A Minibinder on a Thioesterase Domain: A Case Study in Side-Chain Replacement

The starting design is an 82-residue minibinder placed against a thioesterase domain-containing protein from Alphaproteobacteria. Structures here are modelled, not measured, and every effect on binding is likewise a computed judgment, drawn from how a structure prediction model scores the interface. Whether any of these designs binds in reality is unknown.

Target sequence: MSGVFDISQIQNIIDVGIPHCADIGVKVEEISEAGVVMSLPYDDRFVGNPVSGVLHGGIITTLIDSASGMCIYVKMQKYIPIATLDLRIDYLKSAVPGRDVFAKATCYRLSKQIAFVRAIAYHDDPEDPIANSVSTFMLKSTASKPLNEASKKMVDKK

Starting design: HYYLVKEMFFNFPIGMDVIVEIYAYRGKDGKLRYLFRITLEPTEPDEEFKDLSPEEREEIALEIAEERAKNAIEELEELARQ

In the model, the binder meets the target with its first strand, two loops and a helix. On the strand, F10 rests against target R88 and F12 against D86; just after it, P13 covers L85. In a later loop, E48 forms a salt bridge with K140, F49 sits among A83, L85 and M138, and L52 lies on M138. The helix supplies the rest. I60 and I64 cover I114, with I64 also touching T136. E63 and E67 pair with R109, and E67 also lies against F116. R68 pairs with D86, E56 hydrogen-bonds to S144, and N71 hydrogen-bonds to Y108. The surface is thus mixed: greasy patches bordered by charge. This design is the first reference, and each candidate is compared with the reference of its moment.

The first candidate carries P13→S in the loop after the first strand and N71→D on the helix. The old proline lies on target L85, and the old asparagine hydrogen-bonds to Y108. The pair is disfavored by the calculation, and the reference stays. The model offers no pose firm enough to read, so the contacts cannot say which replacement matters more.

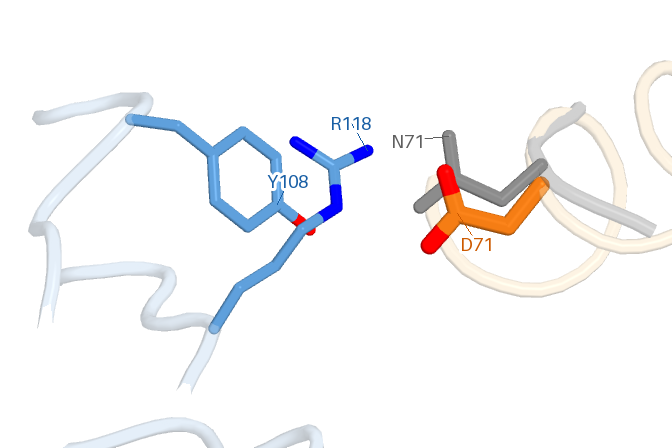
N71→D beside target Y108 and R118, with the old side chain in gray, the new one in orange and the target's residues in blue. Here and below, any dashes link polar atoms that lie close in one sampled model; the text follows the consensus of the predictions, so the two can differ.

The next candidate joins A65→G to N71→Q, both on the helix. A65 has no steady contact with the target, while N71 holds its hydrogen bond to Y108. The calculation sees essentially no difference, and the reference is kept. Q71 retains the bond to Y108, as its similar polar side chain would allow, but the pose shifts and R68 loses its salt bridge with D86.

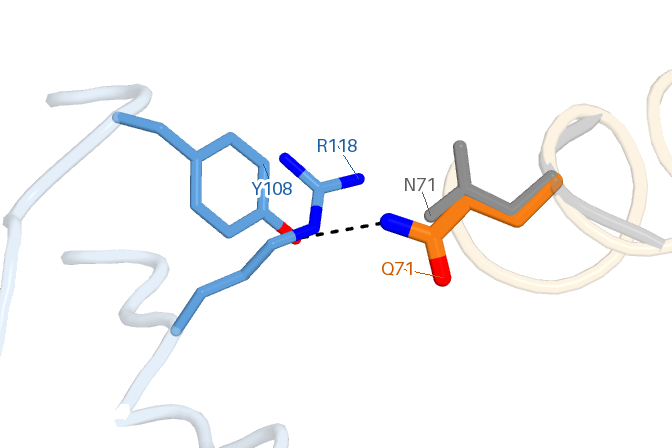
N71→Q beside target Y108 and R118.

Two loop positions change together next: I14→A and L52→F. I14 only grazes target L85, whereas L52 rests against M138. This candidate is expected to be a much weaker binder, so neither replacement is carried forward. No trustworthy pose emerges, and the loss cannot be divided between a smaller residue at 14 and a bulkier one at 52.

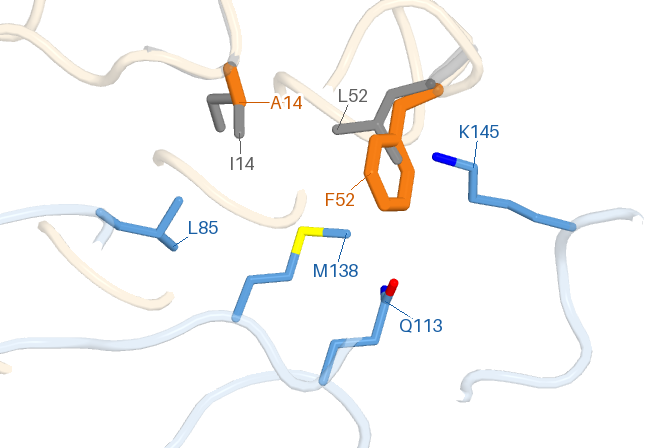
I14→A and L52→F, with target L85, Q113, M138 and K145.

Another candidate combines F10→L on the first strand with E48→D in the loop. F10 lies against target R88, and E48 makes the salt bridge with K140. The calculation disfavors the pair, leaving the reference unchanged. L10 has no steady contact, and D48 merely brushes K140. Aspartate keeps the negative charge but is shorter, which probably costs it reach.

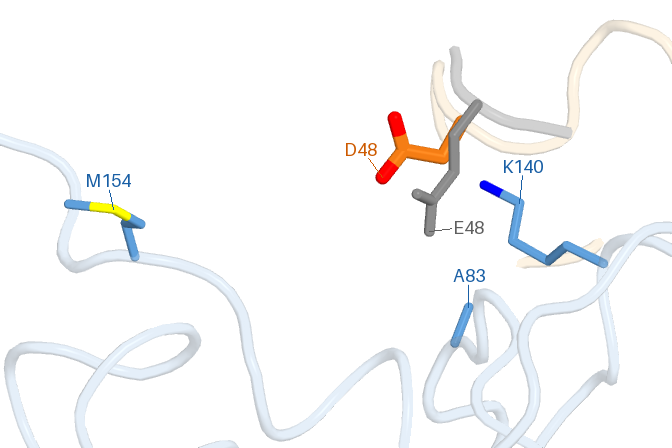
E48→D near target A83, K140 and M154.

P13→W then stands alone. The old proline covers target L85 from the loop. By the calculation this is a far weaker binder, and the proline remains. No dependable pose is available; the likeliest reason is that so large a side chain does not fit at this spot.

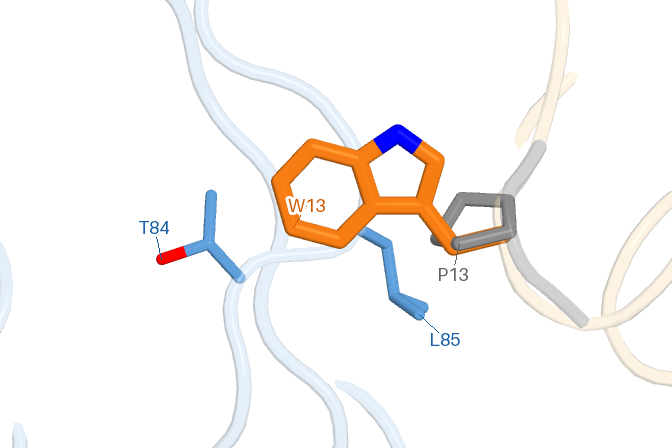
P13→W beside target T84 and L85.

In the following candidate, E48→T removes the partner of target K140, and I60→T alters a helix residue that rests on I114. The result is predicted to bind less well, and the reference holds. T48 has no steady contact, consistent with its lack of charge. T60 still touches I114, though it offers less greasy surface than isoleucine.

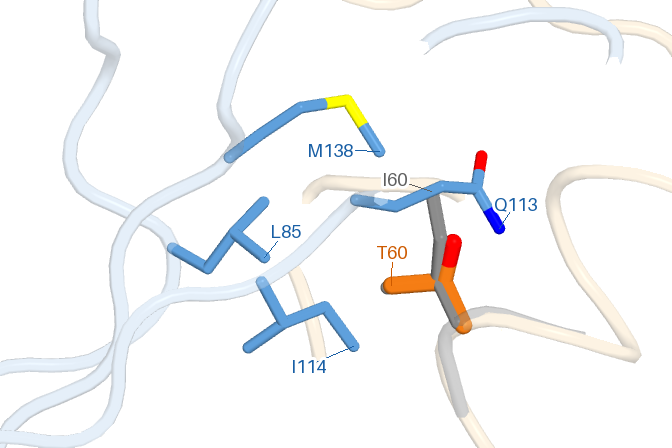
I60→T with target L85, Q113, I114 and M138.

F12→W on the first strand is paired with L52→P in the loop. F12 lies against target D86 and L52 against M138. Both new residues keep those contacts, and I14 gains one with L85, yet the calculation disfavors the candidate and the reference stays. The contacts do not explain the drop.

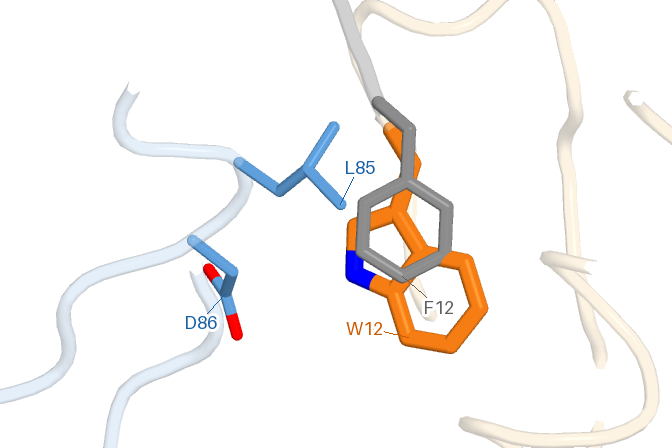
F12→W beside target L85 and D86.

On the helix, E63→Y and N71→V come together. E63 has a salt bridge with target R109, a hydrogen bond to S111 and contact with I114; N71 bonds to Y108. This candidate is expected to be a weaker binder and is set aside. Y63 touches more residues, among them F116 and L147, but it has only a hydrogen bond to R109 where there was a salt bridge. V71 just skims R118. Losing the negative charge opposite R109 may outweigh the added contact.

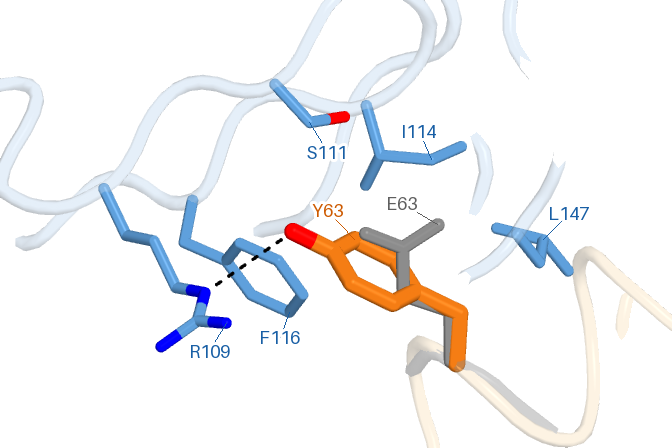
E63→Y among target R109, S111, I114, F116 and L147.

The same helix next receives I64→S and N71→I. I64 lies against target I114 and T136, and N71 still bonds to Y108. The calculation favors this pair, and both replacements enter the reference. S64 makes only light contact with L85, I114, F116 and T136, while I71 rests against V134, a greasy match. Elsewhere, F12 and I60 reach L85, and F49 trades L85 for K140. The gain belongs to the pair, since neither replacement is tested alone.

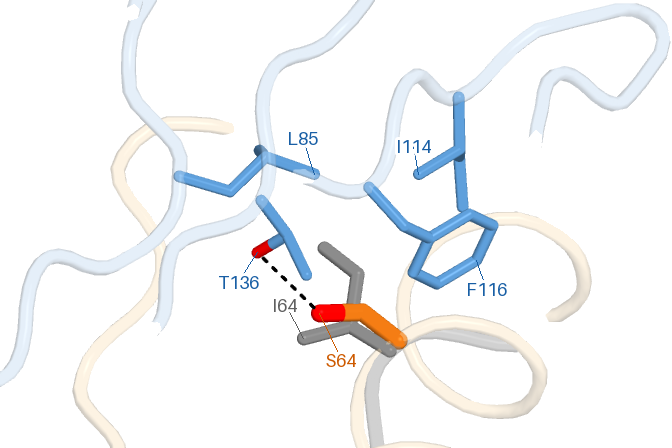
I64→S near target L85, I114, F116 and T136.

Against this new reference, a candidate brings R37→Y on the third strand and I60→L on the helix. R37 touches target M154; I60 now spans L85, Q113, I114 and M138. The pair is predicted to bind less well, and the reference remains. Y37 has no steady contact, and L60 keeps all its neighbors except L85. The pose also moves, with F12 losing L85 and F49 losing K140, so the cause is not isolated.

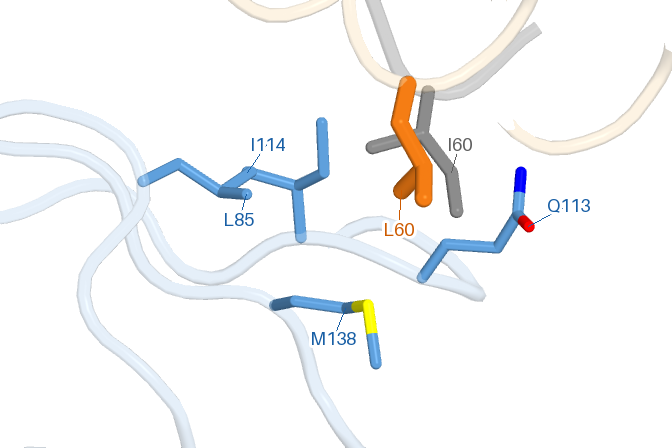
I60→L with target L85, Q113, I114 and M138.

L52→I in the loop and E75→D near the end of the helix form the next pair. L52 rests on target M138, while E75 has a salt bridge with R88 but also lies near the like-charged D90. The computed penalty is large, and neither replacement is kept. I52 still meets M138, but D75 has no steady contact, perhaps because it is shorter. The pose shifts as well, so blame cannot be assigned with confidence.

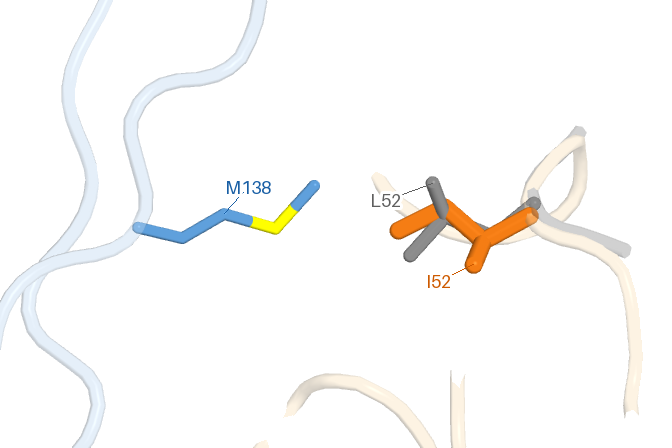
L52→I beside target M138.

Two glutamates are shortened at once in E48→D and E63→D. E48 pairs with target K140; E63 pairs with R109, bonds to S111 and covers I114 and F116. The calculation strongly disfavors this candidate, and both glutamates stay. D63 keeps its salt bridge and hydrogen bond but loses F116, and D48 hardly meets K140. The shorter side chains probably surrender contact, though a shift in pose contributes losses at F49 and I60 too.

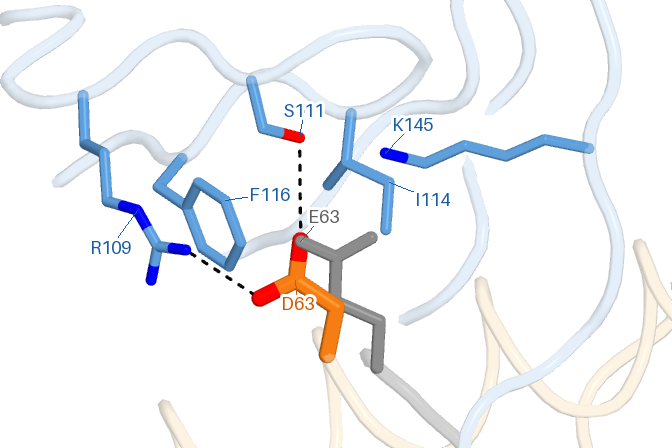
E63→D among target R109, S111, I114, F116 and K145.

E63→Y returns, this time alone on the current reference. The glutamate it replaces has the same salt bridge to target R109, bond to S111 and contact with I114 and F116. Now the expected binding is far weaker, and E63 stays. The pose is too uncertain to interpret, but tyrosine brings no negative charge to answer R109, a plausible part of the loss.

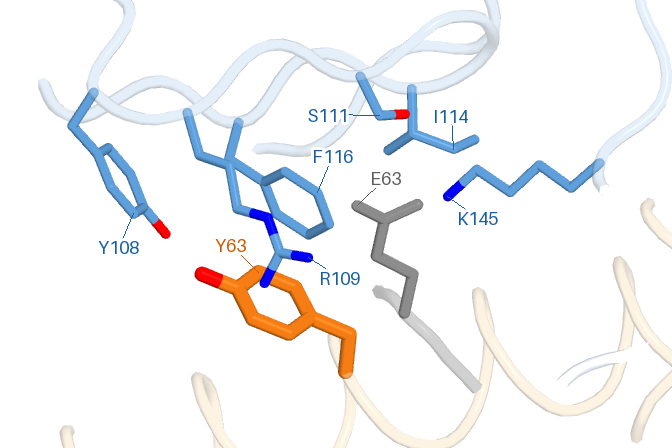
E63→Y with target Y108, R109, S111, I114, F116 and K145.

P13→N in the loop is joined by I38→T on the third strand. P13 covers target L85, while I38 has no steady contact. This candidate is favored by the calculation, and both replacements become part of the reference. N13 only grazes T84 and L85, and T38 still stands clear of the target. The pose shifts, I14 settles on L85, and R68 leaves V134. The new contact at I14 may help, but the contacts do not show which replacement is responsible.

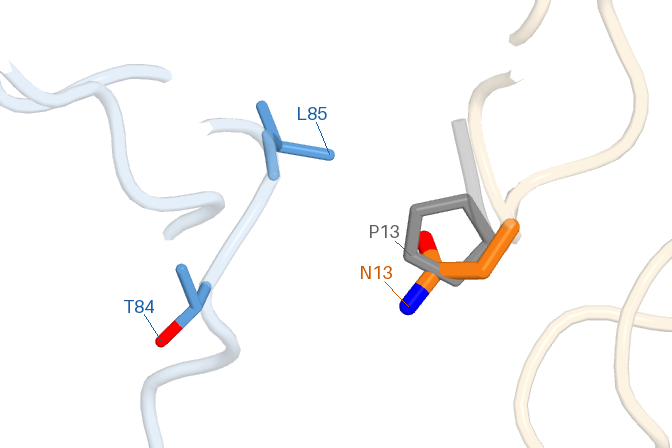
P13→N beside target T84 and L85.

R68→T is a single replacement on the helix. The arginine has a salt bridge with target D86 but also crowds R88, which carries the same charge. The calculation favors threonine, and R68→T joins the reference. T68 lightly touches D86, R88 and T136. Around it, F10 rests on R88, the backbone of F9 hydrogen-bonds to R88, and I71 reaches R118; E75 gives up its salt bridge with R88. Relief from the clash of like charges is a likely reason, apparently worth more than the lost pairing with D86.

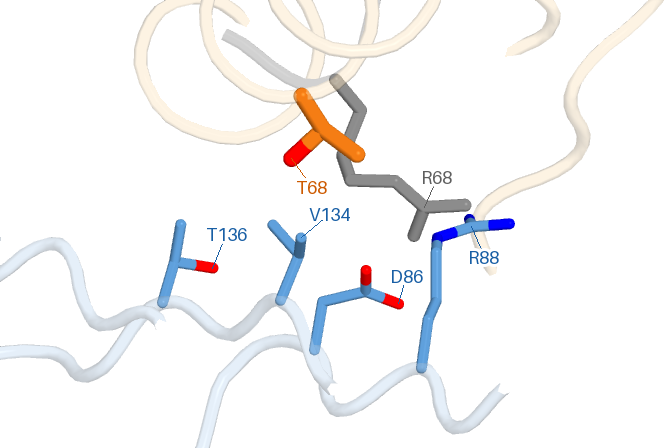
R68→T near target D86, R88, V134 and T136.

V18→A on the second strand and S64→I on the helix make up the next candidate. V18 has no steady contact, while S64 now hydrogen-bonds to target T136. The pair is expected to bind much less well, and the reference is retained. No pose is reliable enough to trace the cause. Isoleucine cannot make the side-chain hydrogen bond that serine can, but V18→A may matter too.

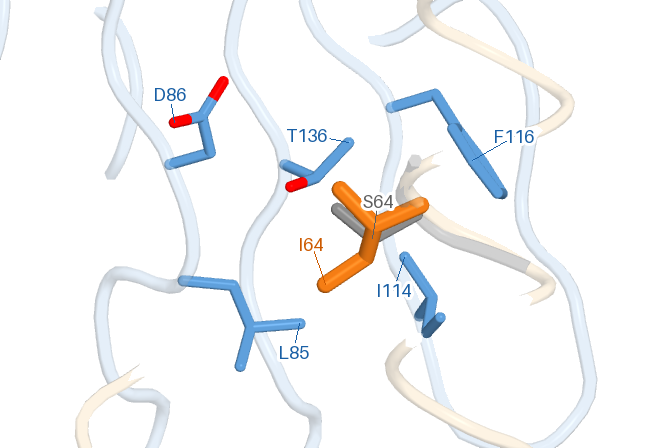
S64→I among target L85, D86, I114, F116 and T136.

F10→R is examined by itself. The phenylalanine rests against target D86 and R88 from the first strand. The calculation disfavors arginine by a wide margin, so F10 stays. The model settles on no clear pose; a second positive charge near R88 is a probable source of trouble, even with D86 close by.

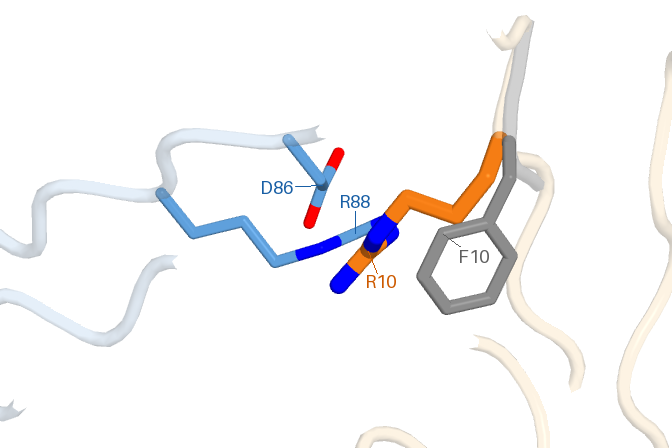
F10→R beside target D86 and R88.

The same strand position takes F10→Y in a candidate that also has E67→K on the helix. F10 touches target D86 and R88, and E67 holds R109 by a salt bridge, bonds to Y108 and lies on F116. Predicted binding falls sharply, and neither replacement is adopted. The pose is again unclear. Lysine reverses the charge facing R109, a likely liability, while the effect of tyrosine remains unseparated.

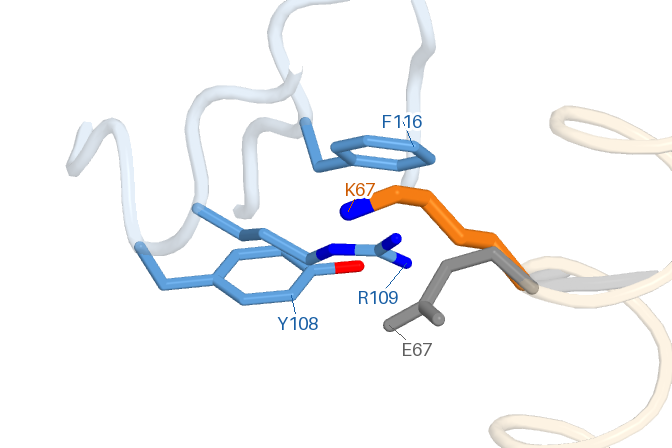
E67→K with target Y108, R109 and F116.

Finally, L52→F in the loop is combined with E74→K on the helix. L52 rests on target M138, and E74 has a salt bridge with R118. The candidate is predicted to be a weaker binder, and the reference stands. F52 still meets M138, but K74 has no steady contact. Its positive charge cannot pair with R118, which probably contributes.

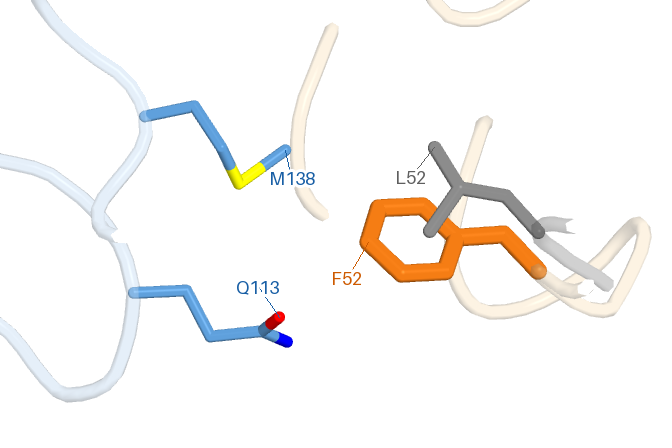
L52→F near target Q113 and M138.

The overall best is therefore the reference carrying P13→N, I38→T, I64→S, R68→T and N71→I. It is predicted to be a far stronger binder than the starting design, with a confidently modelled interface.

Final design: HYYLVKEMFFNFNIGMDVIVEIYAYRGKDGKLRYLFRTTLEPTEPDEEFKDLSPEEREEIALESAEETAKIAIEELEELARQ

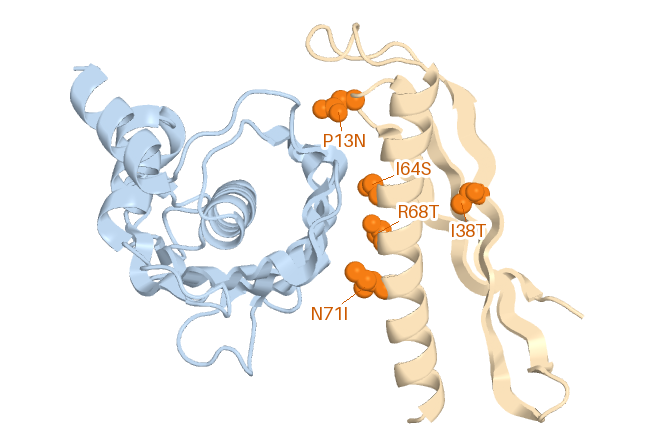
The whole final complex, with the target in pale blue, the binder in pale orange and the side chains that differ from the start as orange spheres.

What the predictions favor on this target is a helix with negative charge in the right places and greasy contacts around it. E63 and E67 face R109, and E74 faces R118. Tyrosine at 63 is disfavored even alone; the losses with aspartate at 63 and lysine at 67 or 74 come in pairs, so they are weaker evidence. E48 suits K140, and its shorter or uncharged substitutes lose that pairing, though always alongside another change.

Greasy side chains suit L85, I114 and M138, met by F12, I14, I60 and L52. No replacement tested at 12, 52 or 60 improves the prediction, but each has a companion. F10 is best left aromatic and uncharged beside D86 and R88: arginine alone is strongly disfavored, while leucine and tyrosine are tested only in pairs. At 71, isoleucine beside V134 and R118 belongs to a favored pair, as does serine at 64, which bonds to T136 in the final model.

The clearest cautions are against bulk at 13, where tryptophan alone fares badly, and against positive charge near R88, where threonine in place of R68 is favored on its own. Asparagine at 13 is favored only together with I38→T. Contact alone is a poor guide: several candidates keep or gain contacts and are still predicted to bind less well.